User: Which surface does my minibinder cover on this target, a helix-turn-helix transcriptional regulator from Alphaproteobacteria?

Target: MKEKDIAPAFAALGHEARLKIYRQLVKAGRDGLNIGDIGRLLGLPASTLAHHLGTLVQAGLVTQEKQGRETRNRADFDVMQNIVGFIADECCSGVDLSPLSSGGSTTETDATSNKDSKALA

Starting binder: SEEELEEFEEEVLRKELIKFFKTIFKNKDVFNEILYLQIEEMIREELEENGEEELSEEELKKKVEARQEQLEKAMKKLYKRLAEEEEEEEEQ

Structure prediction before any mutation:
């Protein structure tokens, strides 16, 4: 994920209500939750939840699947993993936040002394 | 121009990161639970893919908590750097 694509994910989680919604979806795992479930868990009205869920979906943090008359919401595992990786890289590298071209930052090739570099995730 | 767009995107990202960190530091229990569950699942998937024995709950908890601690240190370090950079830009 490019750095400019990750800003919406940080924006979406930079809100207390959305952070709490996301936690409930992570806890629900593969089963997910519909909006009524989330409302009962958090004590929030459906209109407020629909707005926040929309923001989380647009940021890629939540996926939605129609199951009959209801929509099942699930936490996206990959976007959060990218968030964790971004934080780790920026902490330890000190490089700028916005590489101009993708010239390939995947450097794990056949390096022999490659440590377990993903200790943070 | 392309240069102006890149500067705008960097400023937006910096502002969103600062707001994100402020939110999670005020809601540490919420964010820590999110991380715990995601890291736990990642470790379980890695073990399963490698055909390795499952860890005891205590061993898994220790691995997850160690990785959470490393991430928390990284987050505090990055947040401090971003906050200092914002102050310097305002003072010039």
């Amino acid at each position: 994920m490019k750095e400019k694509d990750i800003a919406p994910a940080f924006a979406a989680l930079g809100h207390e209500a959305r952070l709490k919604i996301y936690r409930q979806l992570v806890k629900a795992g593969r089963d997910g939750l519909n909006i009524g479930d989330i409302g009962r868990l958090l004590g929030l009205p459906a209109s407020t939840l629909a707005h926040h869920l929309g923001t989380l979906v647009q940021a890629g943090l939540v996926t939605q699947e129609k199951q009959g008359r209801e929509t099942r919401n699930r936490a996206d595992f990959d976007v959060m993993q990218n968030i964790v990786g971004f934080i780790a890289d920026e902490c330890c590298s000190g490089v700028d936040l916005s590489p101009l071209s993708s010239g390939g930052s995947t450097t794990e090739t056949d390096a022999t002394s490659n440590k377990d570099s993903k200790a943070l995730a | 121009s392309e240069e102006e767009l890149e500067e705008f995107e960097e400023e937006v990202l910096r502002k969103e990161l600062i707001k994100f960190f402020k939110t999670i530091f005020k809601n540490k229990d919420v964010f820590n639970e999110i991380l715990y569950l995601q890291i736990e699942e990642m470790i379980r998937e890695e073990l399963e893919e490698n055909g390795e024995e499952e860890l005891s709950e205590e061993e898994l908890k220790k691995k997850v908590e160690a990785r959470q601690e490393q991430l928390e240190k990284a987050m505090k370090k990055l947040y401090k750097r971003l906050a200092e950079e914002e102050e310097e830009e305002e003072e010039q």

Expert: A largely hydrophobic, helical surface with charged edges. Binder helix 1 lies along the target's A7, F10, G14 and F86, helix 2 crosses L19, R23, V26, F77 and M80, and helix 3 covers V84, I87, E90 and C91. All structures and binding effects here are computed, and only experiments could confirm them. Each step is compared with the reference, the best design up to that point.

User: What's the verdict on L13V+T23Y+R67I+L82M in the binder?

Expert: Very unfavourable, with much weaker predicted binding. In helix 1, V13 keeps the target's A7 and reaches E3 but loses F86. Y23 stays beside the target's G14 and H15 without threonine's hydrogen bond to the G14 backbone, and neighbouring binder residues lose contacts too. In helix 3, I67 meets the target's P99, while M82 makes no lasting contact. The helix 1 losses are plausible causes, though neither is isolated.

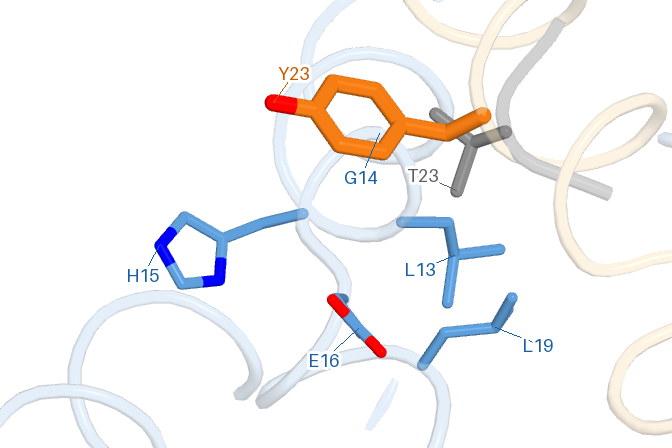
Binder T23Y near target G14, H15 and L19, with the old side chain gray, the new one orange and target residues blue. The close-ups each come from a single predicted structure, whose polar contacts are dashed; the discussion ignores those that don't recur across predictions.

User: Before I put L17F+T23W on the order sheet, does it hurt binding?

Expert: Yes, predicted binding suffers badly. No reliable binding arrangement emerges, so the new contacts are unknown. L17 rests against the target's F10 and F86, and T23 bonds to the G14 backbone. Larger rings may crowd either site.

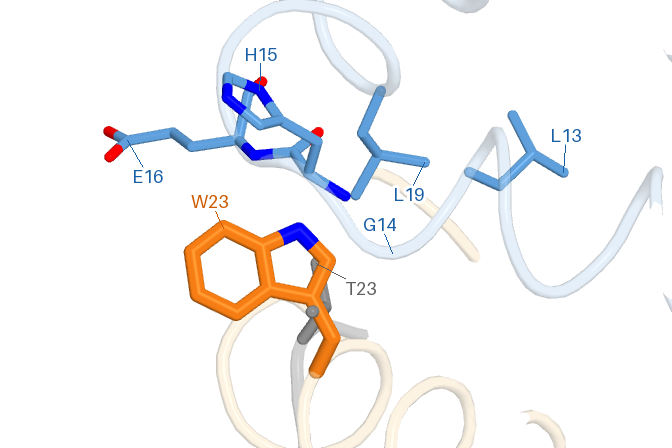
Binder T23W beside target residues L13 to E16 and L19.

User: True or false: relative to the reference, E41Y+Q70I would favour binding.

Expert: True, as modelled, and this becomes the reference. In helix 2, Y41 keeps glutamate's contact with the target's F77 and adds a hydrogen bond to D78, while binder Q38 gains one to the F77 backbone. Position 70 has no lasting contact before or after. Tyrosine plausibly suits this aromatic and acidic patch better than a negative charge, but the pair shares the credit.

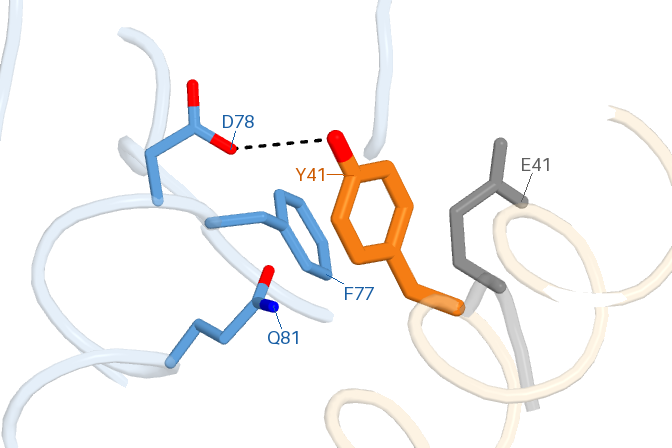
E41Y near target F77, D78 and Q81, with the old binder laid onto the new pose.

User: What's the verdict on L17M+E33D+M42Q+A74M?

Expert: Favourable: predicted binding improves, and all four join the reference. In helix 3, M74 reaches the target's A88 as well as C91, which alanine already touches. M17 keeps the target's F10 and F86, and D33 keeps the R23 salt bridge but gives up K27. Q42 stays against the target's Q81, which now hydrogen-bonds to binder Q38, while binder L71 loses I87. Methionine's longer reach and the new bond may outweigh the losses, though no mutation is tested alone.

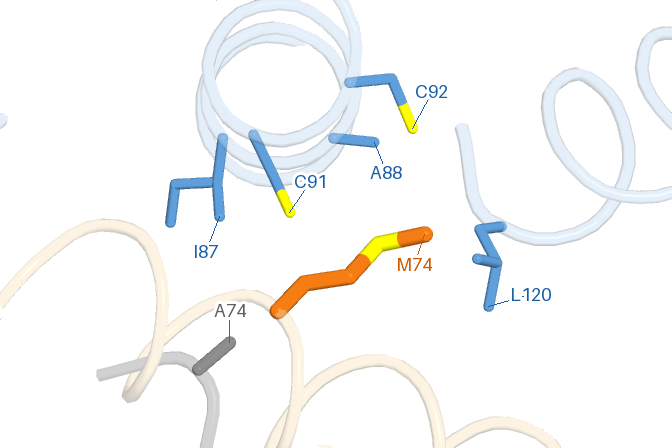
Binder A74M among target I87, A88, C91 and C92.

User: Would ordering V30D+L71F cost me any binding?

Expert: No, it's predicted to be essentially neutral, so the reference stays. At the start of helix 2, D30 trades valine's nonpolar contact with the target's K20 for salt bridges to K20 and R23. F71 adds the target's I87 to V84, while binder F31 loses L19 and N27 gains it. The cost of stripping water from aspartate may offset its bridges.

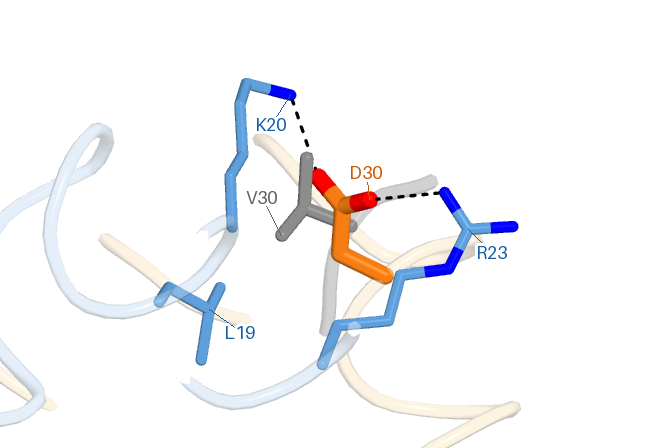
Binder V30D with target L19, K20 and R23.

User: True or false: K19R+E45K would favour binding.

Expert: False; predicted binding is about the same. R19 sits against the target's G14, which lysine only grazes. K45 forms a salt bridge with the target's D78 where glutamate has no lasting contact, and binder Y41's intermittent bond to D78 reappears. Such peripheral pairings may add little because water competes for them.

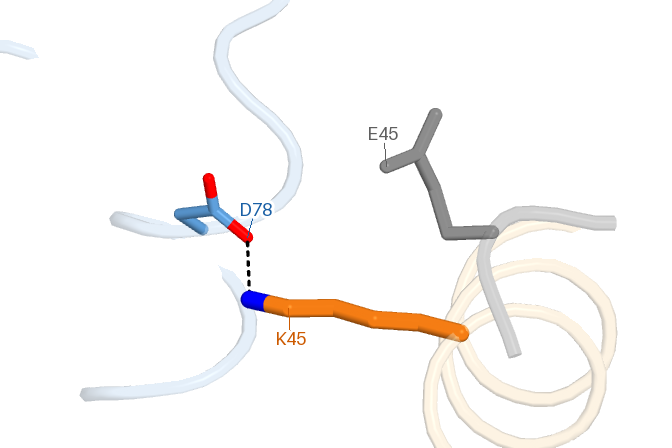
Binder E45K with target D78.

User: What's the verdict on L13F+Q38N+R67P+L78I?

Expert: Unfavourable, with weaker predicted binding. The shorter N38 still touches the target's F77 and M80 but loses glutamine's hydrogen bonds to the F77 backbone and Q81. F13 keeps leucine's partners, and I78 adds the target's C91. P67 only brushes the target and may distort helix 3, where R81 loses its bond to the target's E90 backbone. Binder F21 and F31 also lose contacts, so several causes are possible.

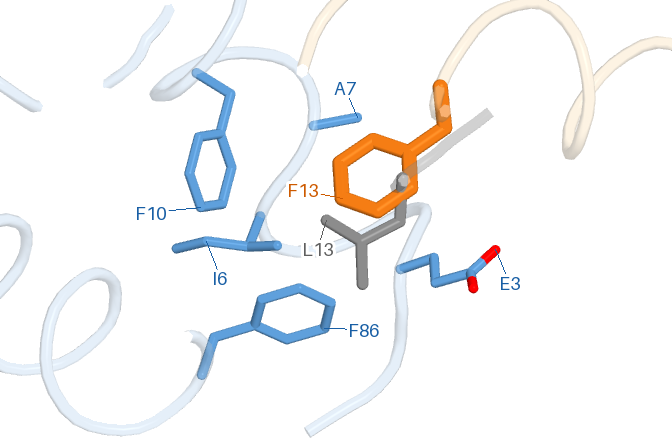
Binder L13F among target E3, I6, A7, F10 and F86.

User: Before K63E+L71F goes on the order sheet, does it hurt binding?

Expert: No, the prediction is essentially neutral. Position 63 stays off the interface with either charge. F71 extends from the target's V84 to I87 and L100, but binder M75 loses I87, so the ring may mostly take over a neighbour's role.

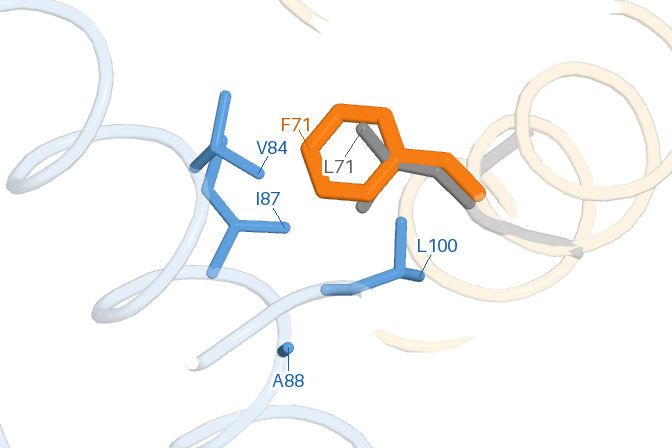
L71F with target V84, I87, A88 and L100, the old binder laid onto the new pose.

User: True or false: E16A+D29E would favour binding.

Expert: False; modelled binding is essentially unaffected. In helix 1, A16 keeps the target's A11 and adds F10, suggesting that glutamate's charge is dispensable here. Either acid at binder position 29 only skims the target's R23.

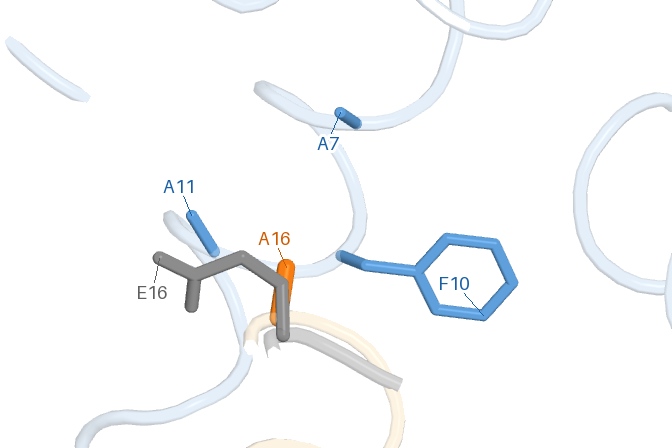
Binder E16A near target A7, F10 and A11.

User: And the verdict on V30D+K62R?

Expert: Neutral, with predicted binding about unchanged. D30 again bridges to the target's K20 and R23, and L19 again swaps binder F31 for N27. Position 62 stays clear of the target, which strengthens the inference that valine and aspartate serve about equally at 30.

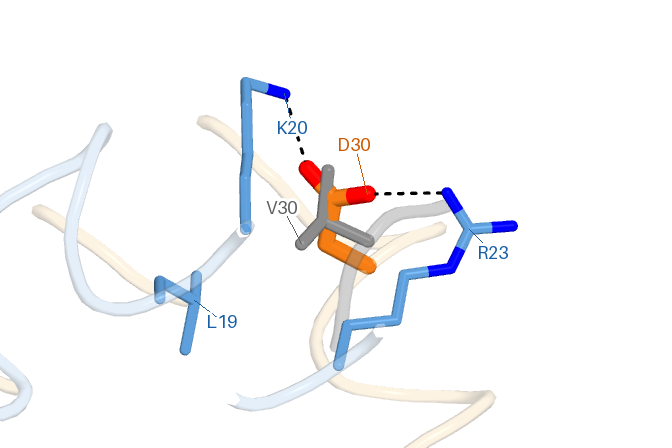
Binder V30D beside target L19, K20 and R23.

User: If I order I43V+L71F, does binding suffer?

Expert: No, it's computed to be about the same. Neither residue at binder position 43 holds a target contact. F71 once more gains the target's I87 as binder M75 loses it, an apparently even exchange.

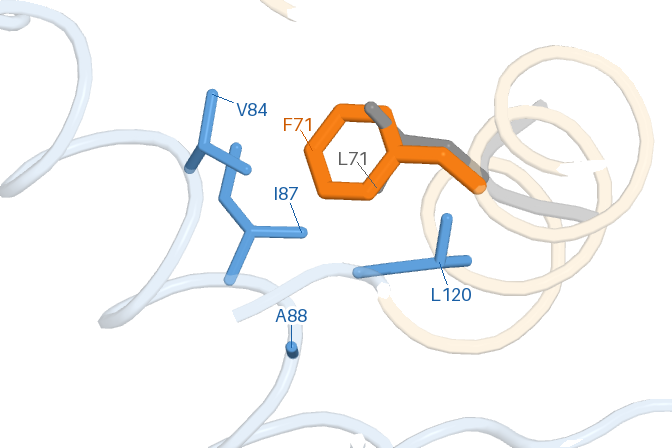
Binder L71F with target V84, I87, A88 and L120.

User: True or false: L35M+I70H would favour binding.

Expert: False; expected binding hardly changes. In helix 2, M35 settles against the target's M80 and V84, where leucine only grazes V84. However, binder L71 loses V84 and F31 loses L19, so packing seems merely redistributed. Position 70 remains out of contact.

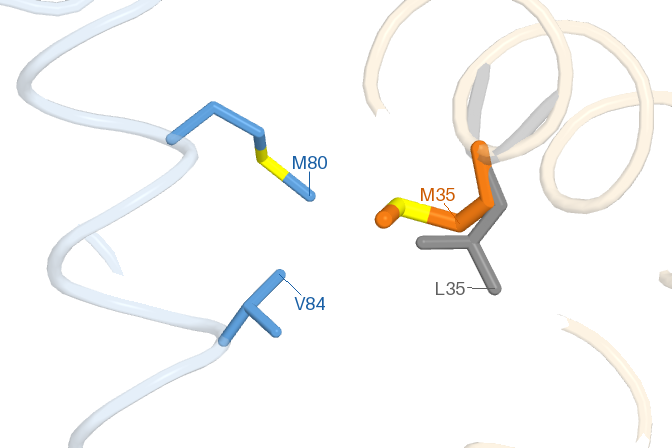
Binder L35M with target M80 and V84.

User: What's the verdict on L13V+K19R+I34D+R67F?

Expert: Very unfavourable: predicted binding is far weaker, and the binder's placement is too uncertain to assign contacts. In the reference, I34 nestles among the target's L19, Y22, R23 and M80, where burying aspartate's charge would probably be costly. V13 also shortens a well-packed side chain. K19R is tolerated in an earlier step, and R67 has no lasting contact to lose, but the blame cannot be divided.

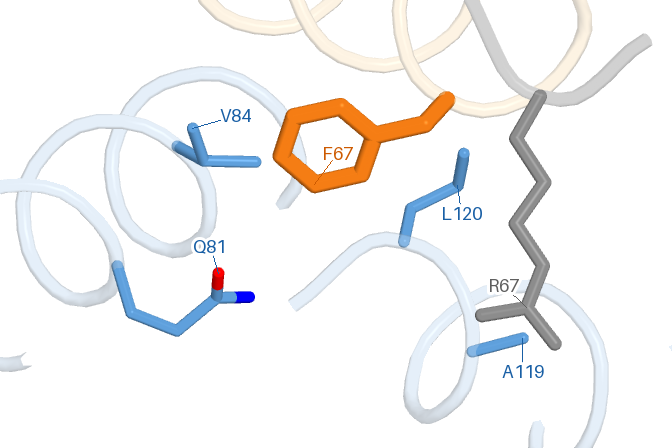
R67F near target Q81, V84, A119 and L120, with the variant laid onto the earlier design's pose.

User: Before I order K19E+L35A, does it hurt binding?

Expert: No, it's essentially neutral in the prediction. E19 grazes the target's G14 as lysine does, A35 gives up a marginal touch on V84, and binder F31 loses L19. With lysine, arginine or glutamate at 19 and leucine, methionine or alanine at 35 all tolerated, neither position seems to bear much load.

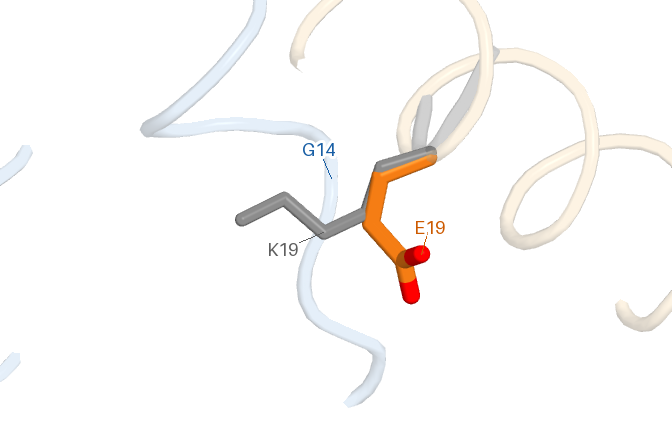
Binder K19E beside target G14.

User: True or false: D29E+E57D+I70K+L71F would favour binding.

Expert: False; predicted binding stays about level. E29 still skims the target's R23, position 57 stays away, and K70 just brushes L97. F71 again takes the target's I87 from binder M75, and binder Y41's bond to D78 returns without evident benefit.

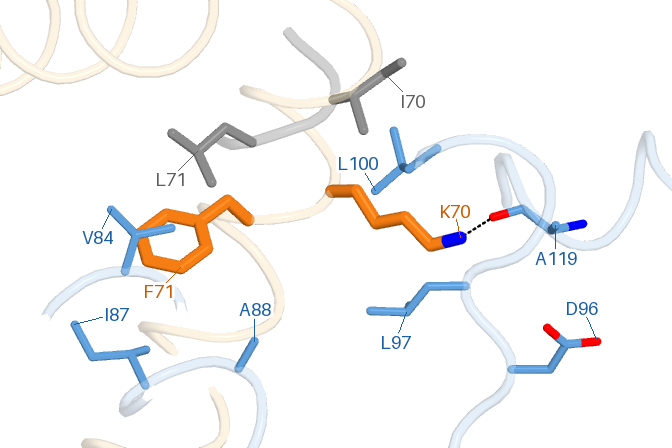
Binder L71F and I70K near target V84, I87, A88 and L97.

User: What's the verdict on L13F+R67I+M75Q+R81H?

Expert: Unfavourable: modelled binding weakens, and the binder shifts. H81 loses arginine's hydrogen bond to the target's E90 backbone, and Q75 sets a polar group against the hydrophobic I87. Binder F31 loses the target's L19 and M80, while position 67 stays out of contact. F13 keeps leucine's partners, so its contacts don't explain the decline, although both variants carrying it fare worse.

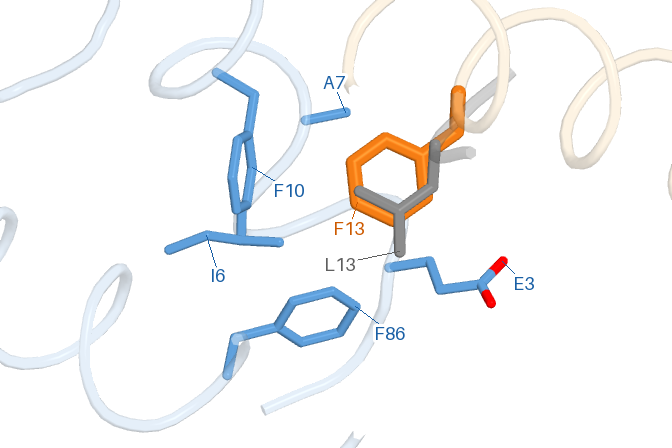
Binder L13F with target E3, I6, A7, F10 and F86.

User: Would F20I+F21Y hurt binding if I ordered it?

Expert: Yes, predicted binding suffers greatly, and the binder moves. I20 keeps the target's F10 but exchanges L13 for A11, while Y21 leaves I87 for F10. The binder's own L13 loses the target's E3 and A7. Losing a ring at 20 or adding a hydroxyl at 21 could unseat helix 1 from this nonpolar patch.

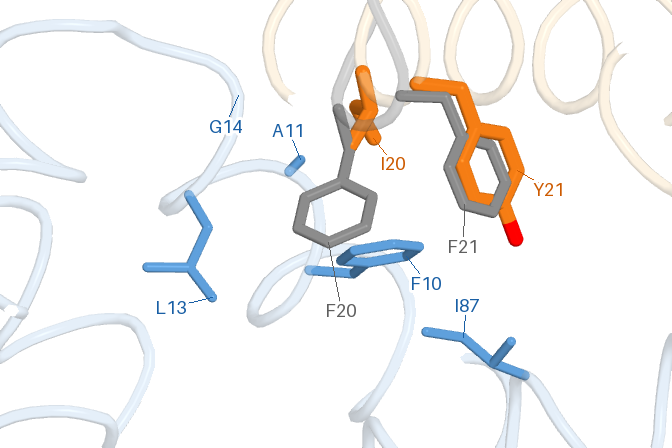
Binder F20I and F21Y among target F10, A11, L13, G14 and I87.

User: Which design comes out best, and what does this target want?

Expert: The best carries E41Y+Q70I and L17M+E33D+M42Q+A74M. It has a confidently modelled interface and better predicted binding than the start.

Final binder: SEEELEEFEEEVLRKEMIKFFKTIFKNKDVFNDILYLQIEYQIREELEENGEEELSEEELKKKVEARQEILEKMMKKLYKRLAEEEEEEEEQ

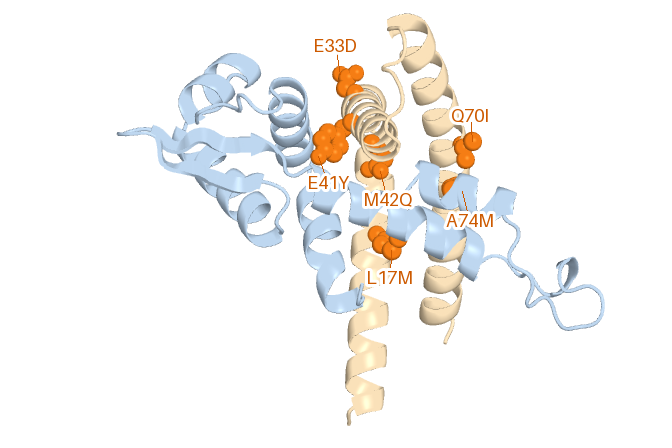
The final complex, with the target pale blue, the binder pale orange and side chains differing from the start as orange spheres.

The predictions favour a hydrophobic core with well-placed hydrogen bonds, though grouped mutations make each preference an inference. Helix 1 does best with leucine at 13, methionine or leucine at 17 and phenylalanines at 20 and 21, covering the target's F10, F86 and I87, plus a small threonine at 23 bonding to the G14 backbone.

Helix 2 favours hydrophobic I34 against the target's L19 and Y22, an acid at 33 facing R23, glutamine at 38 reaching the F77 backbone and Q81, and tyrosine at 41 against F77. Helix 3 favours nonpolar side chains at 71, 74, 75 and 78 over the target's V84, I87, A88 and C91, with arginine at 81 reaching the E90 backbone.

The changes to avoid, each seen in variants with weaker predicted binding, are resizing binder residue 13, altering the phenylalanine pair, large rings at 17 or 23, charge at 34, proline in helix 3, polarity at 75 and shorter side chains at 38 or 81. Extra salt bridges at the rim and a larger ring at 71 are tolerated but bring no clear predicted gain.